Target: DUF2218 domain-containing protein from Maritalea, possibly one domain of it: MKRSTAIFKTEKGERYLGQLVKHFAHKIDAAYEGDKGYIKFEFGTVNLNADHQGLNMLIDALDQEALDRTKKVTENHLVRFAFREELESLDWEDFSFNA

Starting nanobody (VHH), numbered sequentially along the chain: QVQLQESGGGLVQAGGSLRLSCAASGRTSSLKIMGWFRKAPGKEREFVAAIVIIFNVPYYADSVKGRFAFSRDNAKNTVYLQMNSLKPEDTAVYYCVAGENIKPQINSDSSGLYWGQGTQVTVSS

Computed backbone of the complex, before any changes:
């Protein structure tokens, strides 16, 4: 299991959360309520939370390839939706544990 | 400032169960992450389990996955570690940890982590 997190700093976090979830909800298990949501891709899951700083994202995936794919799909759509804010990329921070 | 108080450690036979608790006090509204580490004699501290608080989705070390269950009570600023199917190799001092920033690596050397005093768990064969 691999995990990564990012934040899109914006005053419109809840708006982008809804837009992102609605885009995928037609074909896959995705839903949101208020400031929280999720998208369950075949290859990974995105958990979403909007707060005063912006849109927080947490990805869980089985391996590195799936993690990277989930990052790319999520980021590409958010960049497109946030074109007015000139978002180009997200700073993903991968969890790493020495066990 | 954040203070962490652990409880629930003790002596148990192999195959048994224990439930650890960690209560956070002080400036807890700034916390982003909470978790558990353990230290066995002659070994480095190792990650056990953690959550990113706003998501409340647990993440486990492979060595404990399926046997340990992490949970959090938001109303009490308390986290729990339910430890089932305990093995002698689980013997360690268990430390509660908390952080004000989401960190890509959760280990003993990470800056900005608060640490509890530790609680001893001993699993006899």
């Amino acid at each position: 299991m691999k995990r990564s997190t990012a934040i899109f700093k914006t005053e419109k976090g809840e708006r982008y959360l809804g837009q992102l979830v609605k885009h995928f909800a037609h074909k896959i298990d995705a839903a949101y309520e208020g400031d929280k949501g999720y998208i369950k891709f075949e290859f990974g899951t995105v958990n979403l939370n909007a707060d005063h700083q912006g849109l927080n994202m947490l990805i869980d995936a089985l391996d590195q390839e799936a993690l990277d794919r989930t990052k790319k799909v999520t980021e590409n759509h958010l960049v497109r939706f946030a074109f007015r804010e000139e978002l180009e990329s997200l700073d993903w921070e991968d969890f790493s544990f020495n066990a | 400032q954040v203070q962490l108080q652990e409880s629930g450690g003790g002596l148990v036979q192999a195959g048994g169960s224990l439930r650890l608790s960690c209560a956070a006090s002080g400036r807890t509204s700034s916390l982003k992450i909470m978790g558990w580490f353990r230290k066995a004699p002659g070994k480095e501290r190792e990650f056990v389990a953690a959550i990113v608080i706003i998501f409340n989705v647990p993440y486990y070390a492979d060595s404990v996955k399926g046997r340990f269950a992490f949970s959090r009570d938001n109303a009490k600023n308390t986290v729990y570690l339910q430890m089932n199917s305990l093995k002698p190799e689980d013997t360690a001092v268990y430390y509660c940890v908390a952080g004000e920033n989401i960190k890509p690596q959760i280990n003993s050397d990470s800056s900005g982590l608060y640490w509890g005093q530790g609680t001893q768990v001993t699993v006899s064969s």

All structures here are computed, and the effect of each sequence change is inferred from those predictions rather than measured.

## Step 1: F55M

The binder's Phe55, in CDR2, lies against six target strand residues: Asn47, Leu48, Asn49, Asn56, Met57 and Leu58. With methionine in its place, the design underperforms the starting nanobody in silico, so the starting sequence remains the running best.

The variant cannot be placed on the target with confidence, which leaves no new contacts to interpret. Methionine is also hydrophobic, but it is narrow and flexible. A flat, rigid ring is probably better suited to covering this broad patch of strand surface.

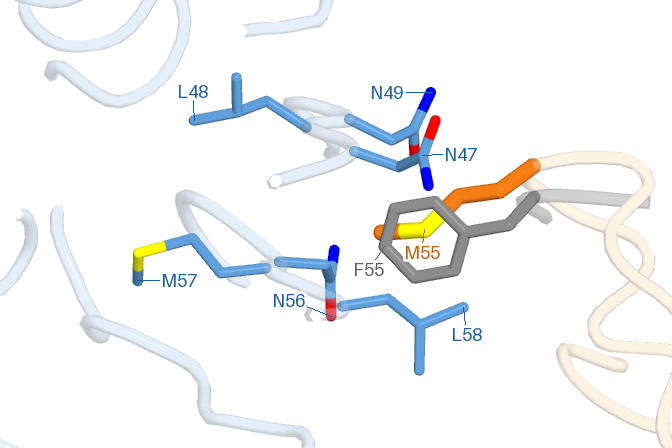
F55M beside target Asn47 to Asn49 and Asn56 to Leu58, with the old side chain in gray, the new one in orange and the target's residues in blue. Each close-up shows one of several predicted models, with close polar atoms joined by dashes; only those that persist from model to model count as bonds in the text.

## Step 2: P58D

Pro58 in the binder's CDR2 only grazes the target's Arg3. Replacing it with aspartate is predicted to stabilize the complex, and P58D enters the running best.

The binder's Asp58 makes a backbone hydrogen bond to target Arg3. No salt bridge appears, so direct charge pairing is not the evident explanation. Removing the proline ring may let the main chain settle where it can form this bond.

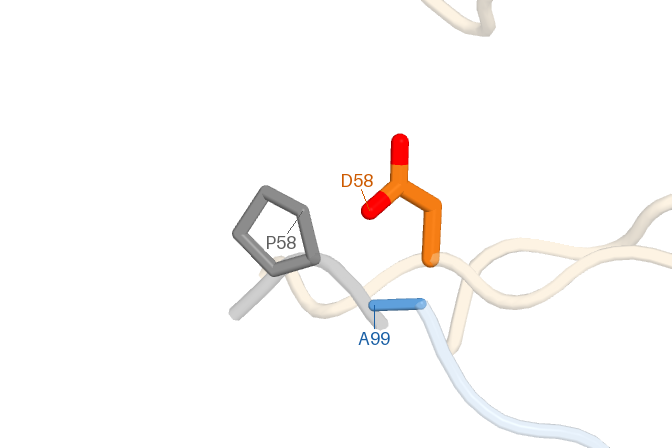
Close-up of P58D, with the target's Ala99 drawn.

## Step 3: K32R

Lys32, in CDR1, forms a salt bridge with the target's Asp51 and hydrogen bonds with its Gln53 and Asn56. The swap to arginine gives a predicted loss and is dropped.

Arg32 keeps the salt bridge but neither hydrogen bond. Elsewhere, the binder's Ala50 and Ile102 pick up contacts with target Phe97 and Phe95, respectively, without rescuing the design. In this pose, lysine's compact amino group seems to fit among the three polar partners better than arginine's wide guanidinium group.

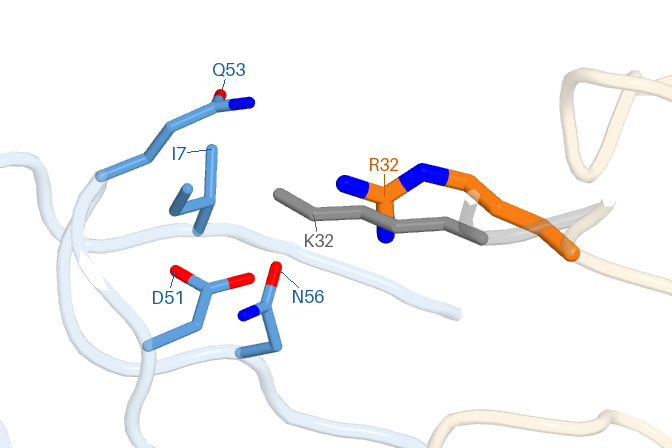
K32R shown with target Ile7, Asp51, Gln53 and Asn56.

## Step 4: P104G

In CDR3, Pro104 rests on the target's Thr5, Glu93, Asp94 and Phe95. The glycine variant outperforms the running best in silico and takes its place.

Gly104 forms main-chain hydrogen bonds with the backbone of target Asp94 and Ser96. The binder's Ile102 and Ile106 also gain contact with target Phe95, and its Ala50 with target Phe97. Proline has no amide hydrogen to donate and restricts the backbone, whereas glycine can both donate and adapt. The likely benefit is that CDR3 can now pair with the target strand, much as neighboring strands do in a sheet.

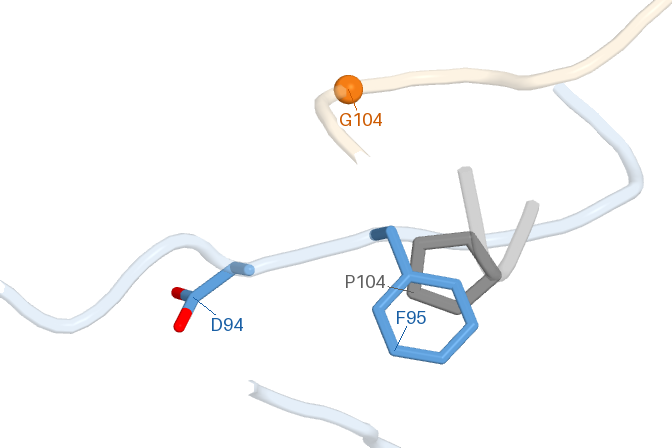
P104G next to target Asp94 and Phe95, with the old binder laid onto the new pose.

## Step 5: Y59E + G104S

The binder's Tyr59, in CDR2, lies against target Arg3, Asp60 and Phe97 and hydrogen bonds to Asp60. Its Gly104 pairs with the backbone of target Asp94 and Ser96. Changing both produces a large predicted loss, and neither swap is kept.

The pose shifts. Glu59 forms a salt bridge with target Arg3, but Ser104 has no lasting contact. Binder Ile106 loses its backbone bond to target Ser96, binder Ile54 its bond to target Lys36, and binder Val57 its contact with target Leu58. New contacts from the binder's Lys32 and Phe47 do not compensate. Losing the aromatic ring and crowding the strand pairing are both plausible causes, and this step cannot separate them.

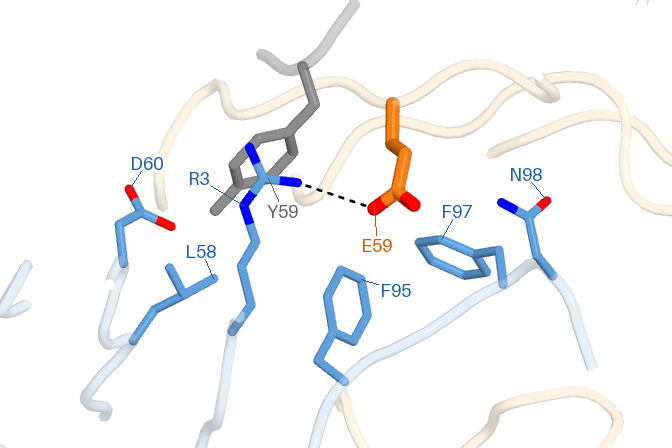
Y59E among target Arg3, Leu58, Asp60, Phe95, Phe97 and Asn98.

## Step 6: V57R + I102V

Val57 in CDR2 touches the target's Leu58, and Ile102 in CDR3 touches its Phe95. Together the swaps yield a predicted gain, and both are carried forward.

Arg57 still lies against target Leu58 and adds a salt bridge with target Asp60, while the smaller Val102 stays on target Phe95. The binder's Val52 gains contact with both Leu58 and Phe95 of the target, and its Tyr59 with Phe95, although its Ile54 loses the backbone bond to target Lys36. Arginine suits a site where a hydrophobic residue neighbors an acid, since its stem can cover one while its tip reaches the other. That may explain the gain, but neither swap is tested alone.

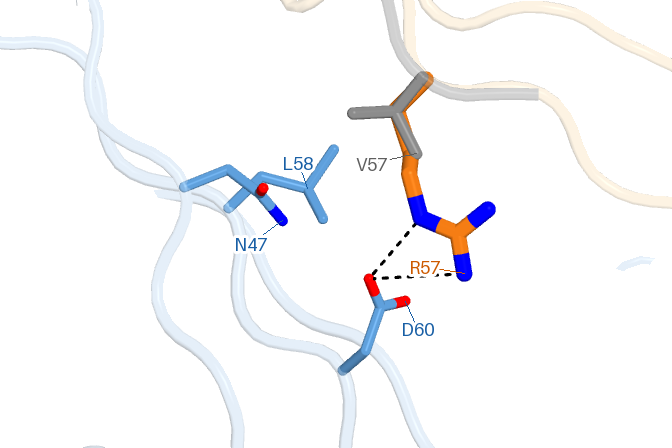
V57R with the target's Asn47, Leu58 and Asp60.

## Step 7: N107D

The binder's Asn107, in CDR3, makes only glancing contact with target Phe97 and Ala99. Aspartate here leaves the predicted stability essentially unchanged, and the running best keeps asparagine.

Asp107 rests against target Asn98, and the binder's framework residue Phe47 gains a backbone hydrogen bond to the same residue. These contacts lie on the target's terminal loop, which may be too flexible for them to add much.

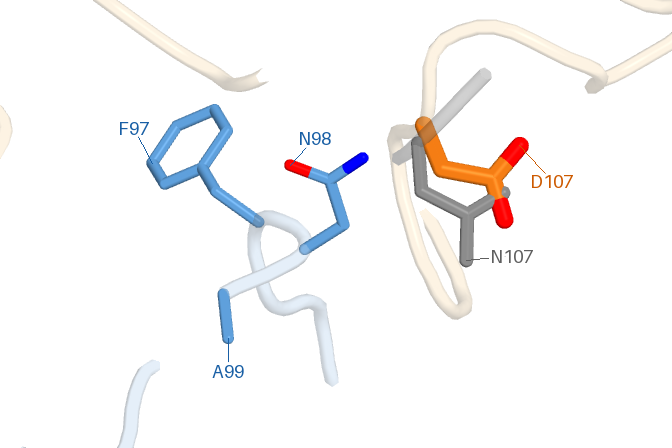
N107D near target Phe97, Asn98 and Ala99.

## Step 8: I106L

Ile106 in CDR3 contacts the target's Phe95 and Phe97, and its main chain hydrogen bonds to that of target Ser96. Leucine outperforms isoleucine in silico, so I106L joins the running best.

Leu106 keeps the backbone bond and the contact with target Phe97, but no longer touches Phe95. The binder's Val52 also leaves target Phe95, and its Arg57 leaves target Leu58. The contacts alone do not explain the gain. One possibility is that leucine, which branches farther from the backbone, sits more comfortably against the Phe97 ring.

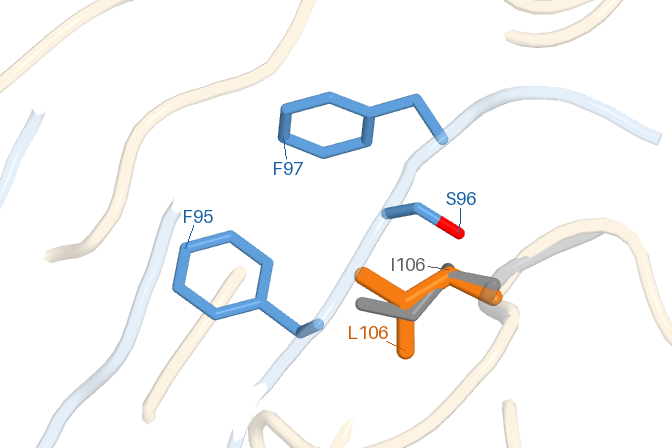
I106L alongside target Phe95, Ser96 and Phe97.

## Step 9: K32R + K103R

In the current running best, the binder's Lys32 has no stable target contact, while its Lys103, in CDR3, lies against target Glu93. Turning both into arginine is predicted to destabilize the complex greatly, and the pair is discarded.

Arg32 remains away from the target. Arg103 stays on target Glu93 and forms a salt bridge with it, but over in CDR2, Ile54 loses a backbone hydrogen bond to target Asn49. A new charge pair evidently does not guarantee a better prediction. This step alone cannot assign the loss to either swap.

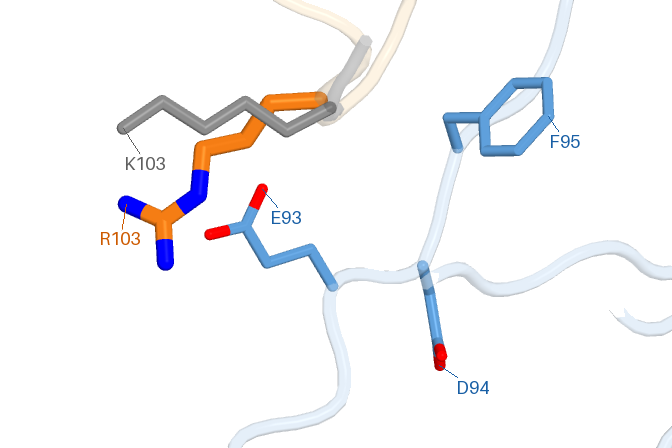
K103R from the double swap, with target Glu93, Asp94 and Phe95.

## Step 10: K103R

Here only the binder's Lys103, which rests on target Glu93, is changed. The variant underperforms by a wide margin in silico, and lysine stays.

Arg103 touches target Glu93, this time without a salt bridge, and binder Ile54 again loses its backbone bond to target Asn49. K103R is therefore enough to cause a large loss without K32R. The bulkier group may disturb how the binder sits as a whole, though the local contacts do not show how.

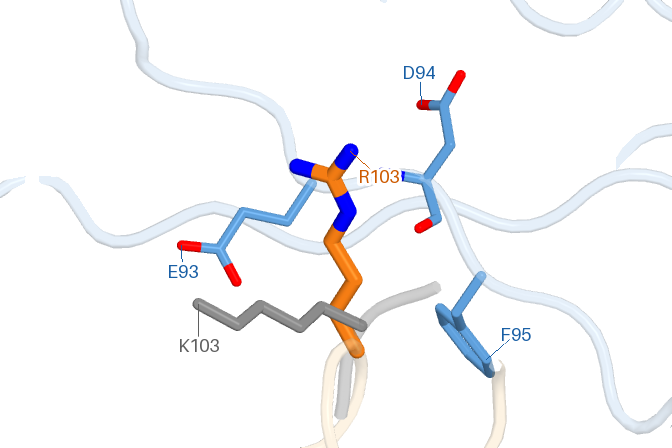
The single swap K103R beside target Glu93, Asp94 and Phe95.

## Step 11: Q105T

The binder's Gln105 sits between the two CDR3 residues that pair with the target's backbone, and it touches target Ala99. Threonine brings a predicted loss and is not adopted.

Thr105 contacts target Asn98 instead, and binder Val52 regains contact with target Phe95. The shorter, branched side chain may lack the reach to follow the target's tail, although such a small change in contacts is only a weak explanation.

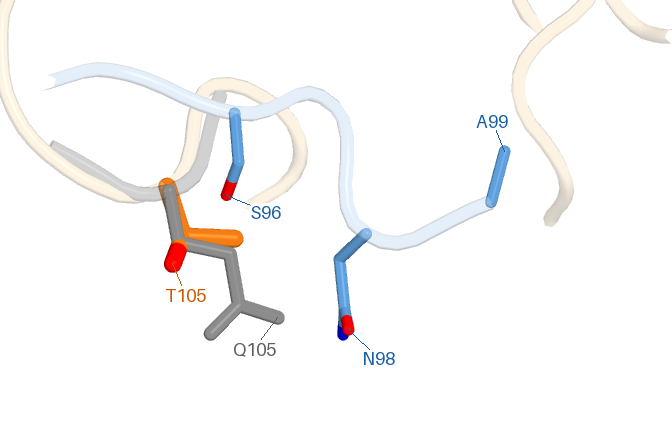
Q105T with target Ser96, Asn98 and Ala99.

## Step 12: N101S

Asn101, in the binder's CDR3, has no persistent contact with the target. The serine variant performs about the same in silico, so the running best is unchanged.

Ser101 makes no lasting contact either. Exchanging one small polar side chain for another probably matters little at a position outside the interface.

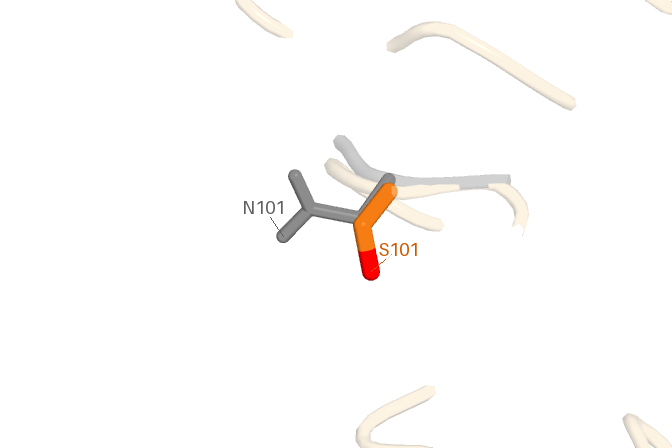
Close-up of N101S, with no target residue near enough to be drawn.

## Step 13: K32R

This swap is now tried alone on a running best in which the binder's Lys32 has no regular target partner. The result is neither a predicted gain nor a loss, and lysine is retained.

Arg32 merely brushes target Gln53. In step 3, the same swap removed two hydrogen bonds, whereas here there are none to remove. That difference likely explains why its effect depends on the design it is made in.

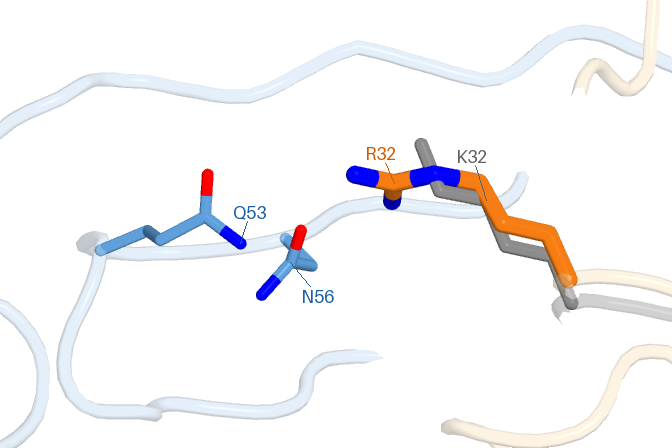
K32R near the target's Gln53 and Asn56.

## Step 14: V52M

Val52 in the binder's CDR2 lies against target Leu58. Methionine makes no appreciable difference in silico and is not carried forward.

Met52 reaches both Leu58 and Phe95 of the target. Binder Arg57 regains contact with target Leu58, binder Leu106 rests on target Ser96, and binder Phe47 forms a backbone bond to target Asn98. The site appears to have room for a longer hydrophobic side chain, but the cost of ordering a flexible methionine may cancel the added contact.

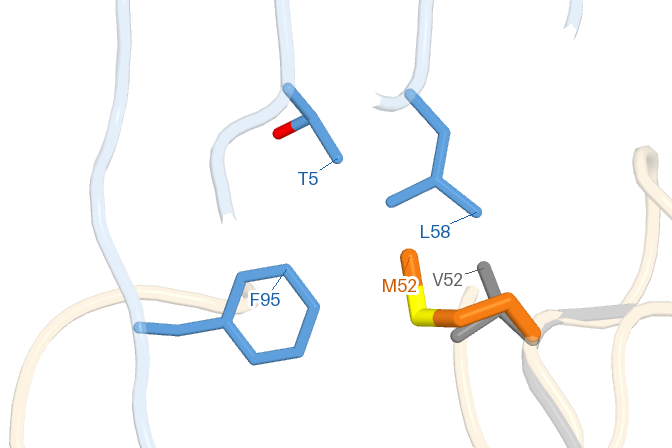
V52M with target Thr5, Leu58 and Phe95.

## Step 15: Y59T

The binder's Tyr59 spans target Arg3, Asp60 and Phe97, with a hydrogen bond to Asp60. Threonine is predicted to destabilize the complex severely, so tyrosine stays.

Thr59 hydrogen bonds to target Arg3 and touches target Phe95 and Phe97, but it loses Asp60, and the pose shifts. The binder's Ile33 and Ala50 come off target Phe97, and its Ile54 trades the backbone bond to target Asn49 for simple contact. Binder Lys32 returns to target Asp51 and Gln53, as it does in step 5. Both designs lacking Tyr59 move and fare much worse, which suggests that its ring and hydroxyl help fix the binder's orientation.

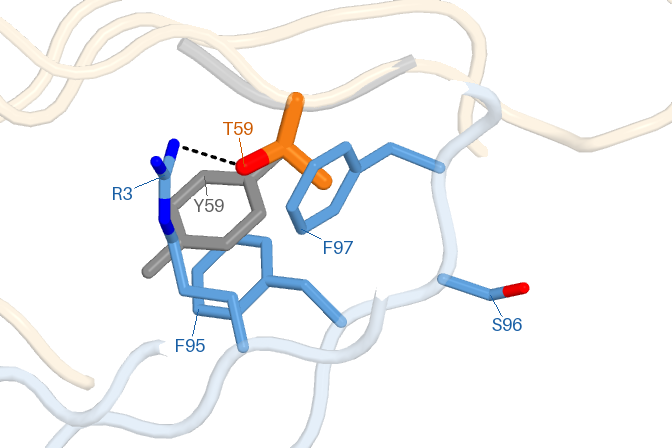
Y59T with target Arg3, Phe95, Ser96 and Phe97, the old binder being laid onto the new pose.

## Step 16: I54A + N101S

Ile54 in CDR2 makes a backbone hydrogen bond to target Asn49 and lies against target Asn56, while the binder's Asn101 has no steady partner. The combination underperforms heavily in silico and is set aside.

Ala54 keeps both contacts, and Ser101 just grazes target Glu93. Binder Gln105 loses target Ala99, while binder Val52 gains target Phe95 and binder Leu106 a backbone bond to target Asn98. Since N101S alone is neutral, I54A is the likelier cause. Isoleucine's bulk may cover more of the strand or support the loop carrying Phe55, which a lone methyl group would do poorly.

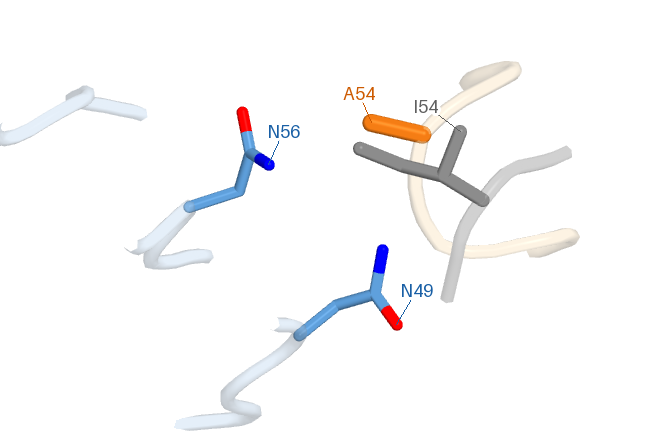
I54A beside target Asn49 and Asn56.

## What the target asks of a binder

The best design overall is the one from step 8, carrying V57R + P58D + I102V + P104G + I106L. It far outperforms the starting nanobody in silico, and its interface is predicted with confidence.

Final sequence: QVQLQESGGGLVQAGGSLRLSCAASGRTSSLKIMGWFRKAPGKEREFVAAIVIIFNRDYYADSVKGRFAFSRDNAKNTVYLQMNSLKPEDTAVYYCVAGENVKGQLNSDSSGLYWGQGTQVTVSS

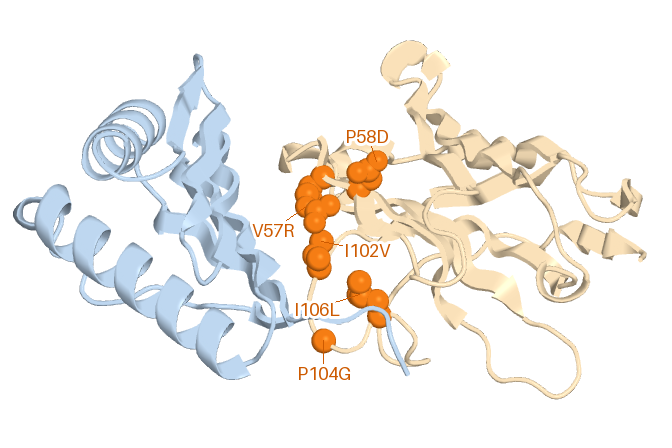
The whole final complex, with the target in pale blue, the binder in pale orange and the side chains that differ from the start as orange spheres.

The predictions favor a CDR2 that covers the target's strands with large side chains. Binder Phe55 spreads over target Asn47 to Asn49 and Asn56 to Leu58, with the bulky, hydrophobic Ile54 next to it. Binder Tyr59 bridges target Arg3, Asp60 and Phe97. Arginine at binder position 57 complements target Asp60, though its benefit is seen only together with I102V, and aspartate is preferred to proline at position 58.

In CDR3, the predictions favor backbone pairing with target Asp94 and Ser96, supplied by Gly104 and Leu106 and flanked by Lys103 and Gln105. The target's two nearby rings take hydrophobic cover: Phe95 from binder Val102, and Phe97 from binder Ile33, Phe47, Ala50, Tyr59 and Leu106.

The predictions argue against replacing the binder's aromatic residues at 55 and 59, shrinking Ile54, or placing arginine at 103, proline at 104 or threonine at 105. The swaps tried at binder positions 52, 101 and 107 make little difference, as does K32R once Lys32 has left the interface. Extra contacts or salt bridges bring no predicted benefit when they come at the expense of the CDR2 anchors or the CDR3 backbone pairing.